# Reading a minibinder's interface with FliT

The target is the flagellar protein FliT from Pantoea.

Target sequence: MTEQDMQLLRDVLIGEATLAILNDNTRVSWPGILNKLNSFLKTESDIHRIDALKLAINDVSDEIKRRDALQRSAMGEFTMNSTDSYDDLTWH

Starting binder: SKKRLLRRLKAGRKTLVSVYNMAFKRNPNPYDENDEAIAFAIKHVARAMKILKSMIAAIEAAGGQDDD

Co-folded model of the target and the binder:
Amino acid sequence: MTEQDMQLLRDVLIGEATLAILNDNTRVSWPGILNKLNSFLKTESDIHRIDALKLAINDVSDEIKRRDALQRSAMGEFTMNSTDSYDDLTWH
Amino acid sequence: SKKRLLRRLKAGRKTLVSVYNMAFKRNPNPYDENDEAIAFAIKHVARAMKILKSMIAAIEAAGGQDDD
Repeated sequence: MTEQDMQLLRDVLIGEATLAILNDNTRVSWPGILNKLNSFLKTESDIHRIDALKLAINDVSDEIKRRDALQRSAMGEFTMNSTDSYDDLTWH
Repeated sequence: SKKRLLRRLKAGRKTLVSVYNMAFKRNPNPYDENDEAIAFAIKHVARAMKILKSMIAAIEAAGGQDDD
């Protein structure tokens, strides 16, 4: 199975996790996506789908870490430069 | 077989189109912290839909449904 095929399967599995959340009529959240992917992994028996689920979980976890790091940096920067940084945050 | 593969790809893409439409009905704002997760999901679903469309088109262009 090629790396491109594995990336496609990863994206499909993220979509399936999202579908499960939407069918539950709940908000799509980072913990929600991870919970669905982990639940799929617990019952999956196909080695290609297992590998793709692990990749999807890693990608989501990495994105959460990246956004948390960005948020912490912005908070530190905001504390040091309160007024200029705040203008962007008051826009919705 | 090629016919079976094509059927699977089309079904998979149809499912992702449904997910995309349902997620977009939530009217997510990618600049809103609370919508970052659904925006992430939309991006990945859209990429998968595009690739599946290209694969389906390539298989159909290869001259039939049964011989590959």

The structures and binding changes here all come from a computational model of the interface, not from measurement.

## Helix 1 and the start of helix 2

Should V19K, in the binder's helix 1, be avoided? Prediction: no, it boosts binding. Val19 rests against the target's Thr18 and Leu19, whereas Lys19 lies against Leu22, probably using its long hydrocarbon stem. The binder shifts: its Leu5, Arg8 and Leu9 gain contacts while its Met22 and Arg26 lose some, so the benefit may come from the new seating as a whole. V19K is carried forward.

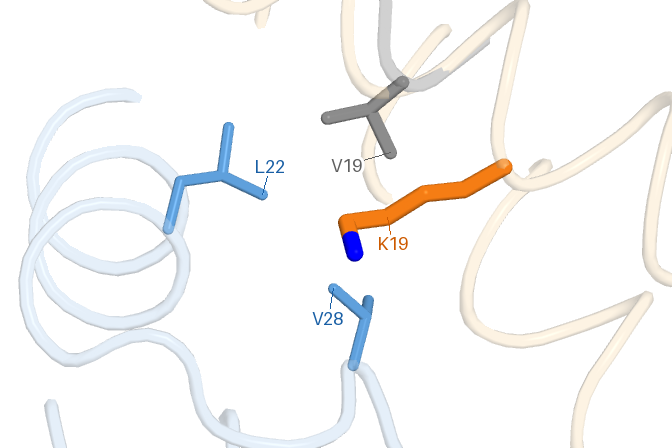
V19K near target Leu22 and Val28, with the old binder laid onto the new pose, the old side chain gray, the new one orange and target residues blue. The close-ups each come from a single predicted structure, whose polar contacts are dashed; only those that persist from model to model count as bonds in the text.

Is the A37S variant, altered in helix 2, a stronger binder? Prediction: no, it is far weaker. Ala37 nestles against the target's Ser29 and Trp30, and with serine the model finds no convincing placement for the binder. A hydroxyl may be costly to bury here without a hydrogen-bond partner.

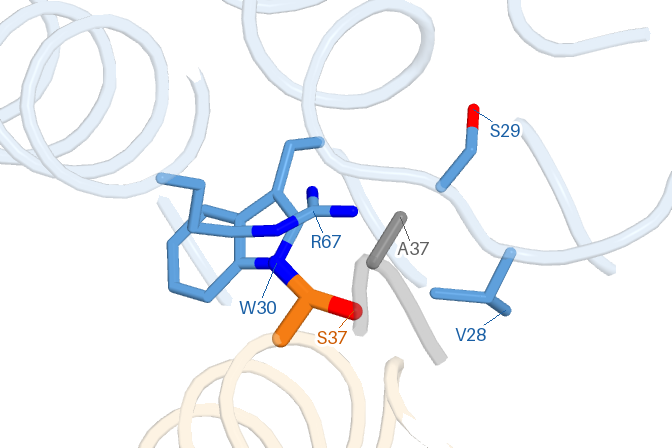
A37S with target Val28, Ser29, Trp30 and Arg67.

Is A37V, at the same position, expected to enhance or reduce affinity? Prediction: neither. Valine keeps alanine's contacts and adds the target's Val28, while other contacts come and go elsewhere. Since a larger side chain fits, serine's trouble looks like polarity rather than size. Ala37 stays.

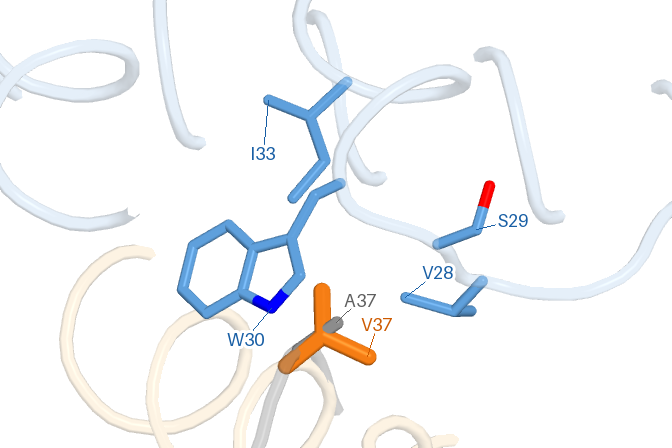
A37V with target Val28, Ser29, Trp30 and Ile33.

Should we steer clear of L9I in helix 1? Prediction: yes, binding drops sharply. In the best design so far, Leu9 lies over the target's Gly15 and Leu19; with isoleucine, no reliable pose emerges. Both side chains are greasy and equal in size, so shape is the likely cause: isoleucine branches closer to the backbone.

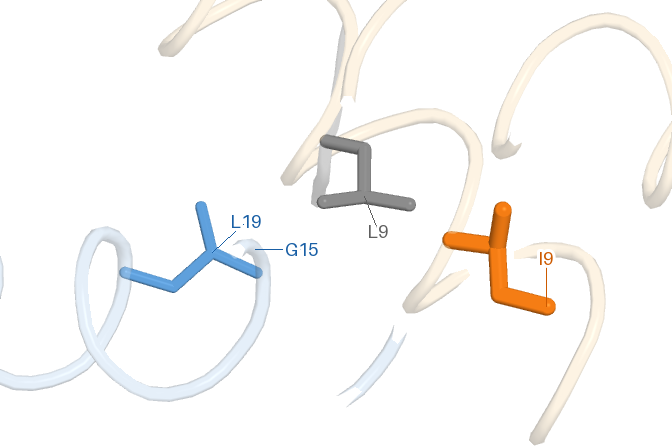
L9I laid onto the earlier design's pose, beside target Gly15 and Leu19.

Does N34Q, early in helix 2, make a stronger binder? Prediction: yes, stronger. Asn34 only grazes the target loop from Arg27 to Ser29. Glutamine, one carbon longer, settles against Arg27 and Val28 and hydrogen-bonds to the Val28 backbone, so reach plausibly explains the gain. The pose also moves, and helix 1 trades contacts: binder Arg8 now forms a salt bridge with target Glu16, binder Leu9 meets Val12, and binder Thr15 meets Leu19. N34Q is kept.

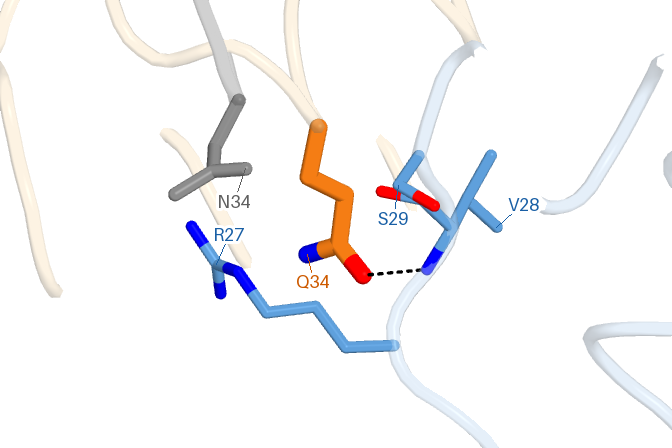
N34Q with target Arg27, Val28 and Ser29.

Would you expect E36Q, in helix 2, to raise or lower affinity? Prediction: neither. Glu36 forms a salt bridge with the target's Arg67. Glutamine gives that up but still leans on Arg67 and also touches the target's Trp30, which suggests that the charge is dispensable. The swap is not adopted.

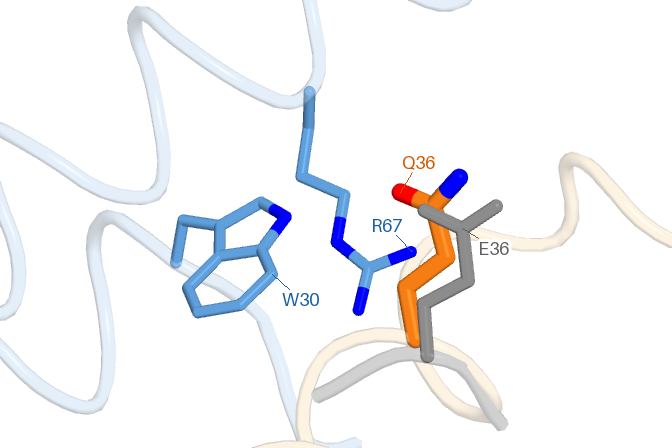
E36Q with target Trp30 and Arg67.

Is A23F, in helix 1, a swap to avoid? Prediction: no, it improves binding. Ala23 makes no lasting contact with the target, while phenylalanine reaches the target's Leu22. Covering that hydrophobic side chain with a large ring is the likely benefit. A23F joins V19K and N34Q in the best design so far.

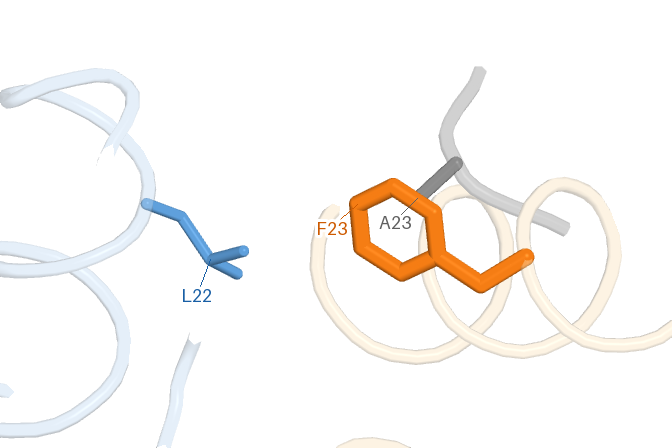
A23F with target Leu22.

## Along helix 2

Is the F40Y variant a stronger binder? Prediction: no, it binds about as well. The binder's Phe40 sits among the target's Ile14, Trp30, Val60 and Glu63, and tyrosine keeps the same neighbours. The ring seems to do the work in this largely hydrophobic patch, with no evident gain from the hydroxyl. Phe40 stays.

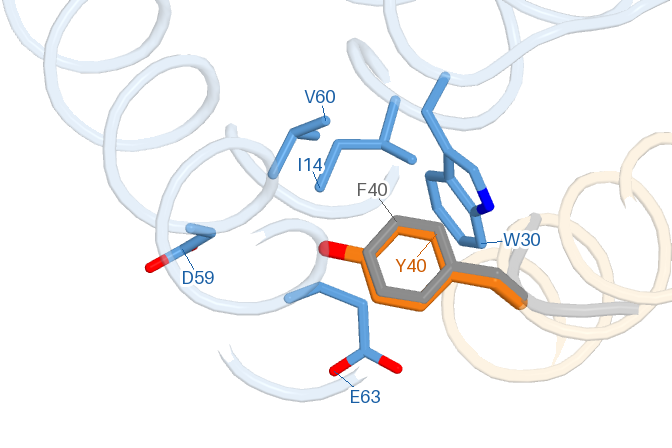
F40Y with target Ile14, Trp30, Asp59, Val60 and Glu63.

Is K43G expected to enhance or reduce affinity? Prediction: neither. Lysine has no steady partner on the target at this mid-helix position, and nor does glycine. Glycine generally destabilizes helices, but no clear penalty shows here. The binder keeps Lys43.

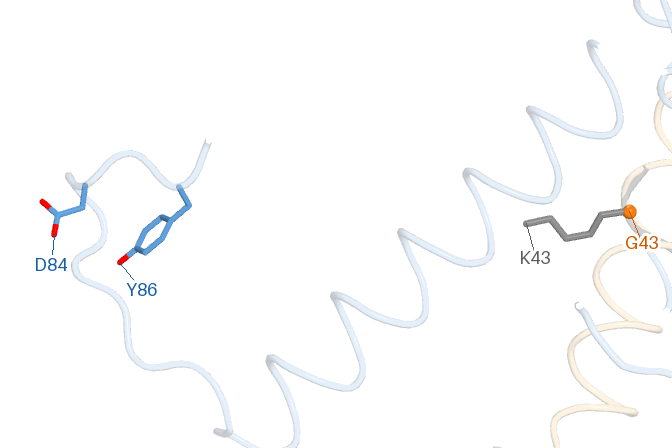
K43G with target Asp84 and Tyr86.

Should R47H be avoided? Prediction: not necessarily; it is neutral. The binder's Arg47 touches the target's Gln7 and forms a salt bridge with Asp11. The shorter histidine hydrogen-bonds to Asp11 instead, so one polar link may be standing in for another. Arg47 remains.

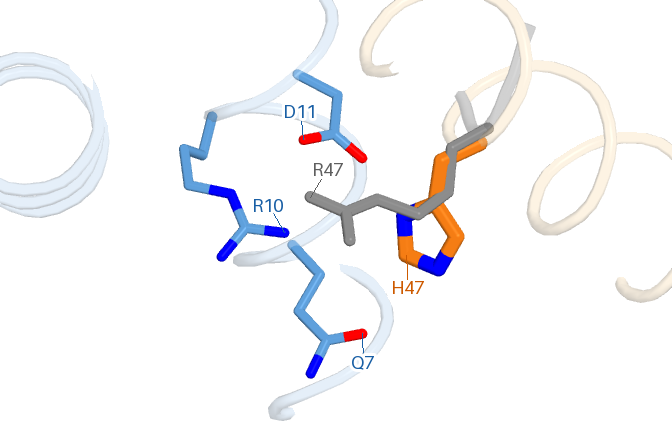
R47H with target Gln7, Arg10 and Asp11.

Does A57I, late in the helix, give tighter binding? Prediction: no, about the same. Neither alanine nor isoleucine engages the target consistently here, so the added hydrophobic bulk apparently has nothing to cover. The swap is set aside.

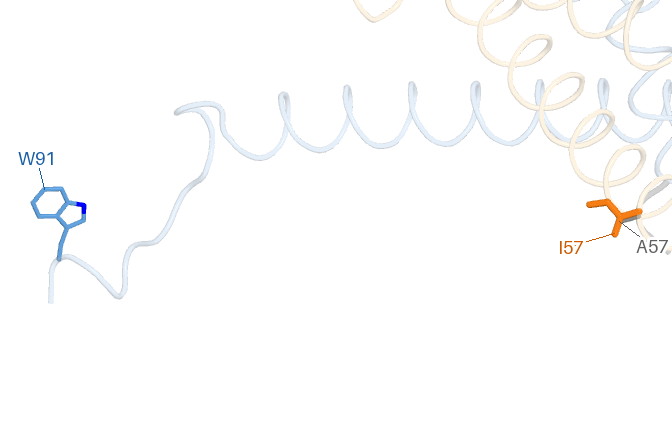
A57I with target Trp91.

Is M49I likely to strengthen or weaken binding? Prediction: neither. The binder's Met49 has no regular contact with the target, and isoleucine creates none. Exchanging nonpolar side chains off the contact face seems to matter little, and Met49 stays.

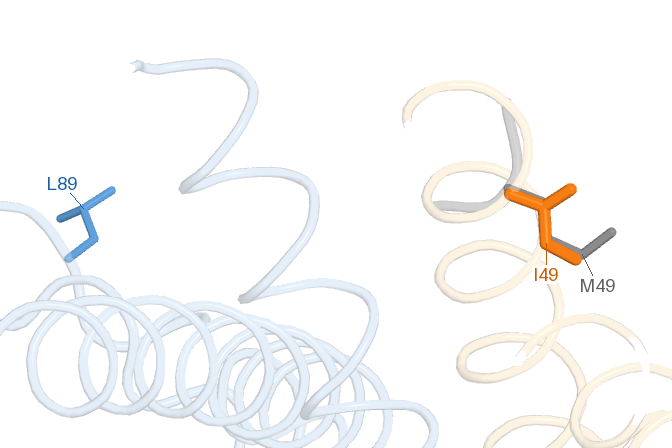
M49I with target Leu89.

## The flanks of helix 2 and the middle of helix 1

Should we avoid E33Y, at the start of helix 2? Prediction: yes, binding falls steeply. Glu33 fits against the target's Ser29 and Trp30 and hydrogen-bonds to the Trp30 backbone. With tyrosine, the binder cannot be placed with confidence. The ring may crowd the loop, or fail to replace the carboxylate as a hydrogen-bond acceptor.

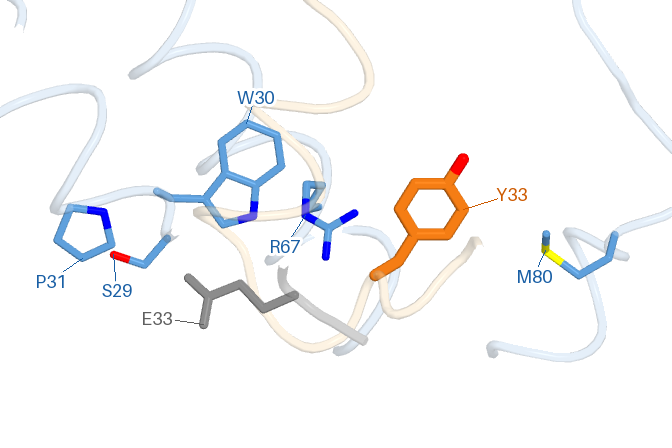
E33Y laid onto the earlier design's pose, near target Ser29, Trp30 and Pro31.

Is the G12S variant, altered in helix 1, a stronger binder? Prediction: no, it binds about as well. Gly12 just brushes the target's Leu19, and serine does no more. The small side chain seems to fit without finding a partner, and it is not carried forward.

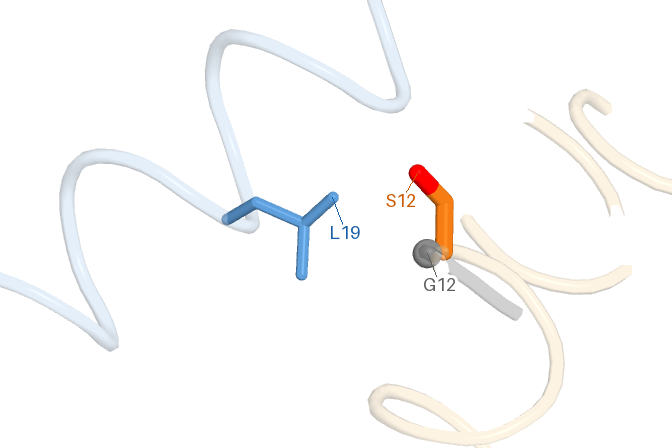
G12S with target Leu19.

Is M55Q, late in helix 2, expected to raise or lower affinity? Prediction: neither. Met55 lies across the target's Gln4, Asp5 and Leu8, whereas glutamine hydrogen-bonds to Gln4 and Asp5. On this mixed surface, polar bonds appear to make up for lost packing. Met55 is retained.

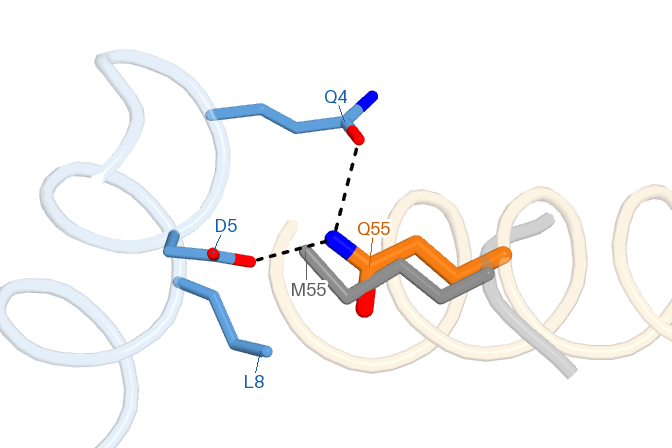
M55Q with target Gln4, Asp5 and Leu8.

Back at the start of helix 2, should E33W be avoided? Prediction: yes, binding is much weaker. Tryptophan replaces the glutamate that holds the target's Trp30 backbone, and no dependable pose results. Like tyrosine, it adds bulk while removing a charged hydrogen-bond acceptor, so we cannot separate those causes. Glu33 stays.

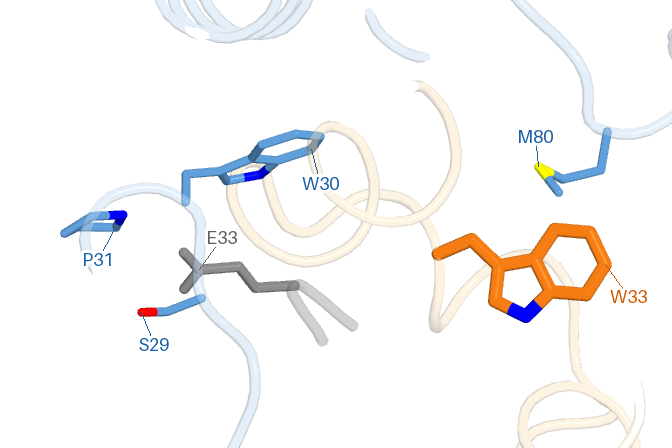
E33W laid onto the earlier design's pose, near target Ser29, Trp30, Pro31 and Met80.

Does T15L, in helix 1, make a stronger binder? Prediction: no, it binds much the same. Threonine already rests on the target's Leu19, and leucine meets that same residue. A greasier side chain evidently adds little here, so Thr15 remains.

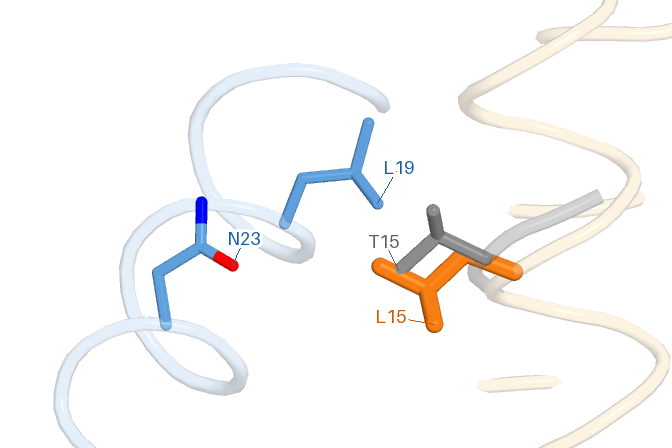
T15L with target Leu19 and Asn23.

Is Q34F, early in helix 2, expected to enhance or reduce affinity? Prediction: to reduce it greatly. Gln34 lies along the target's Arg27 and Val28 and bonds to the Val28 backbone. Phenylalanine's ring cannot make that hydrogen bond, and the binder's placement becomes uncertain. Taken with asparagine, this suggests that the position needs both reach and a polar tip. The swap is dropped.

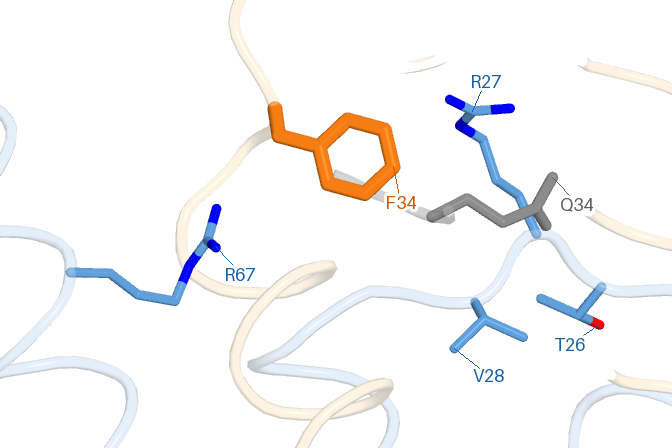
Q34F laid onto the earlier design's pose, near target Thr26, Arg27, Val28 and Arg67.

## The whole interface

The best design overall carries V19K, N34Q and A23F. It is predicted to bind far better than the starting binder, and its interface is modelled with confidence.

Final sequence: SKKRLLRRLKAGRKTLVSKYNMFFKRNPNPYDEQDEAIAFAIKHVARAMKILKSMIAAIEAAGGQDDD

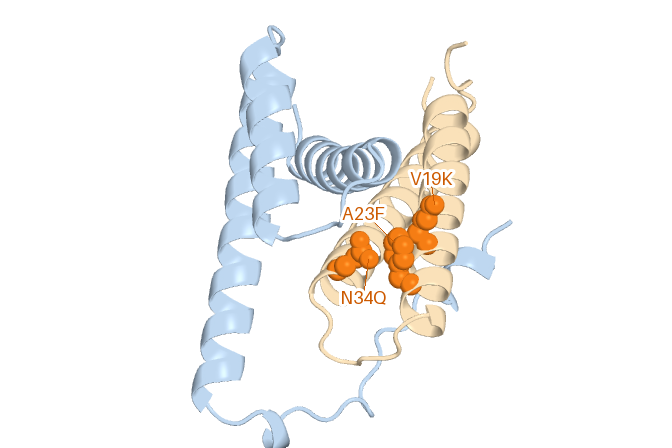
The final complex, with the target pale blue, the binder pale orange and the side chains that differ from the start as orange spheres.

So what does FliT want from a binder? At the target loop leading into Trp30, the predictions favor slender polar side chains that reach the backbone, as binder Glu33 and Gln34 do, alongside a small nonpolar alanine or valine at position 37. On helix 1, they favor leucine at position 9, with the long Lys19 and aromatic Phe23 against the target's Leu22.

Along helix 2, either phenylalanine or tyrosine at position 40 suits the patch formed by the target's Ile14, Trp30 and Val60. The modelled interface also sets binder His44 against target Asp11, and binder Ile51 and Leu52 against target Leu8, although no swap tests those positions. The salt bridges from binder positions 36 and 47 can each give way to another contact, and the swaps tried at 12, 15, 43, 49, 55 and 57 make little computed difference.

Above all, the predictions favor keeping aromatic rings out of binder positions 33 and 34, serine out of 37, and isoleucine out of 9.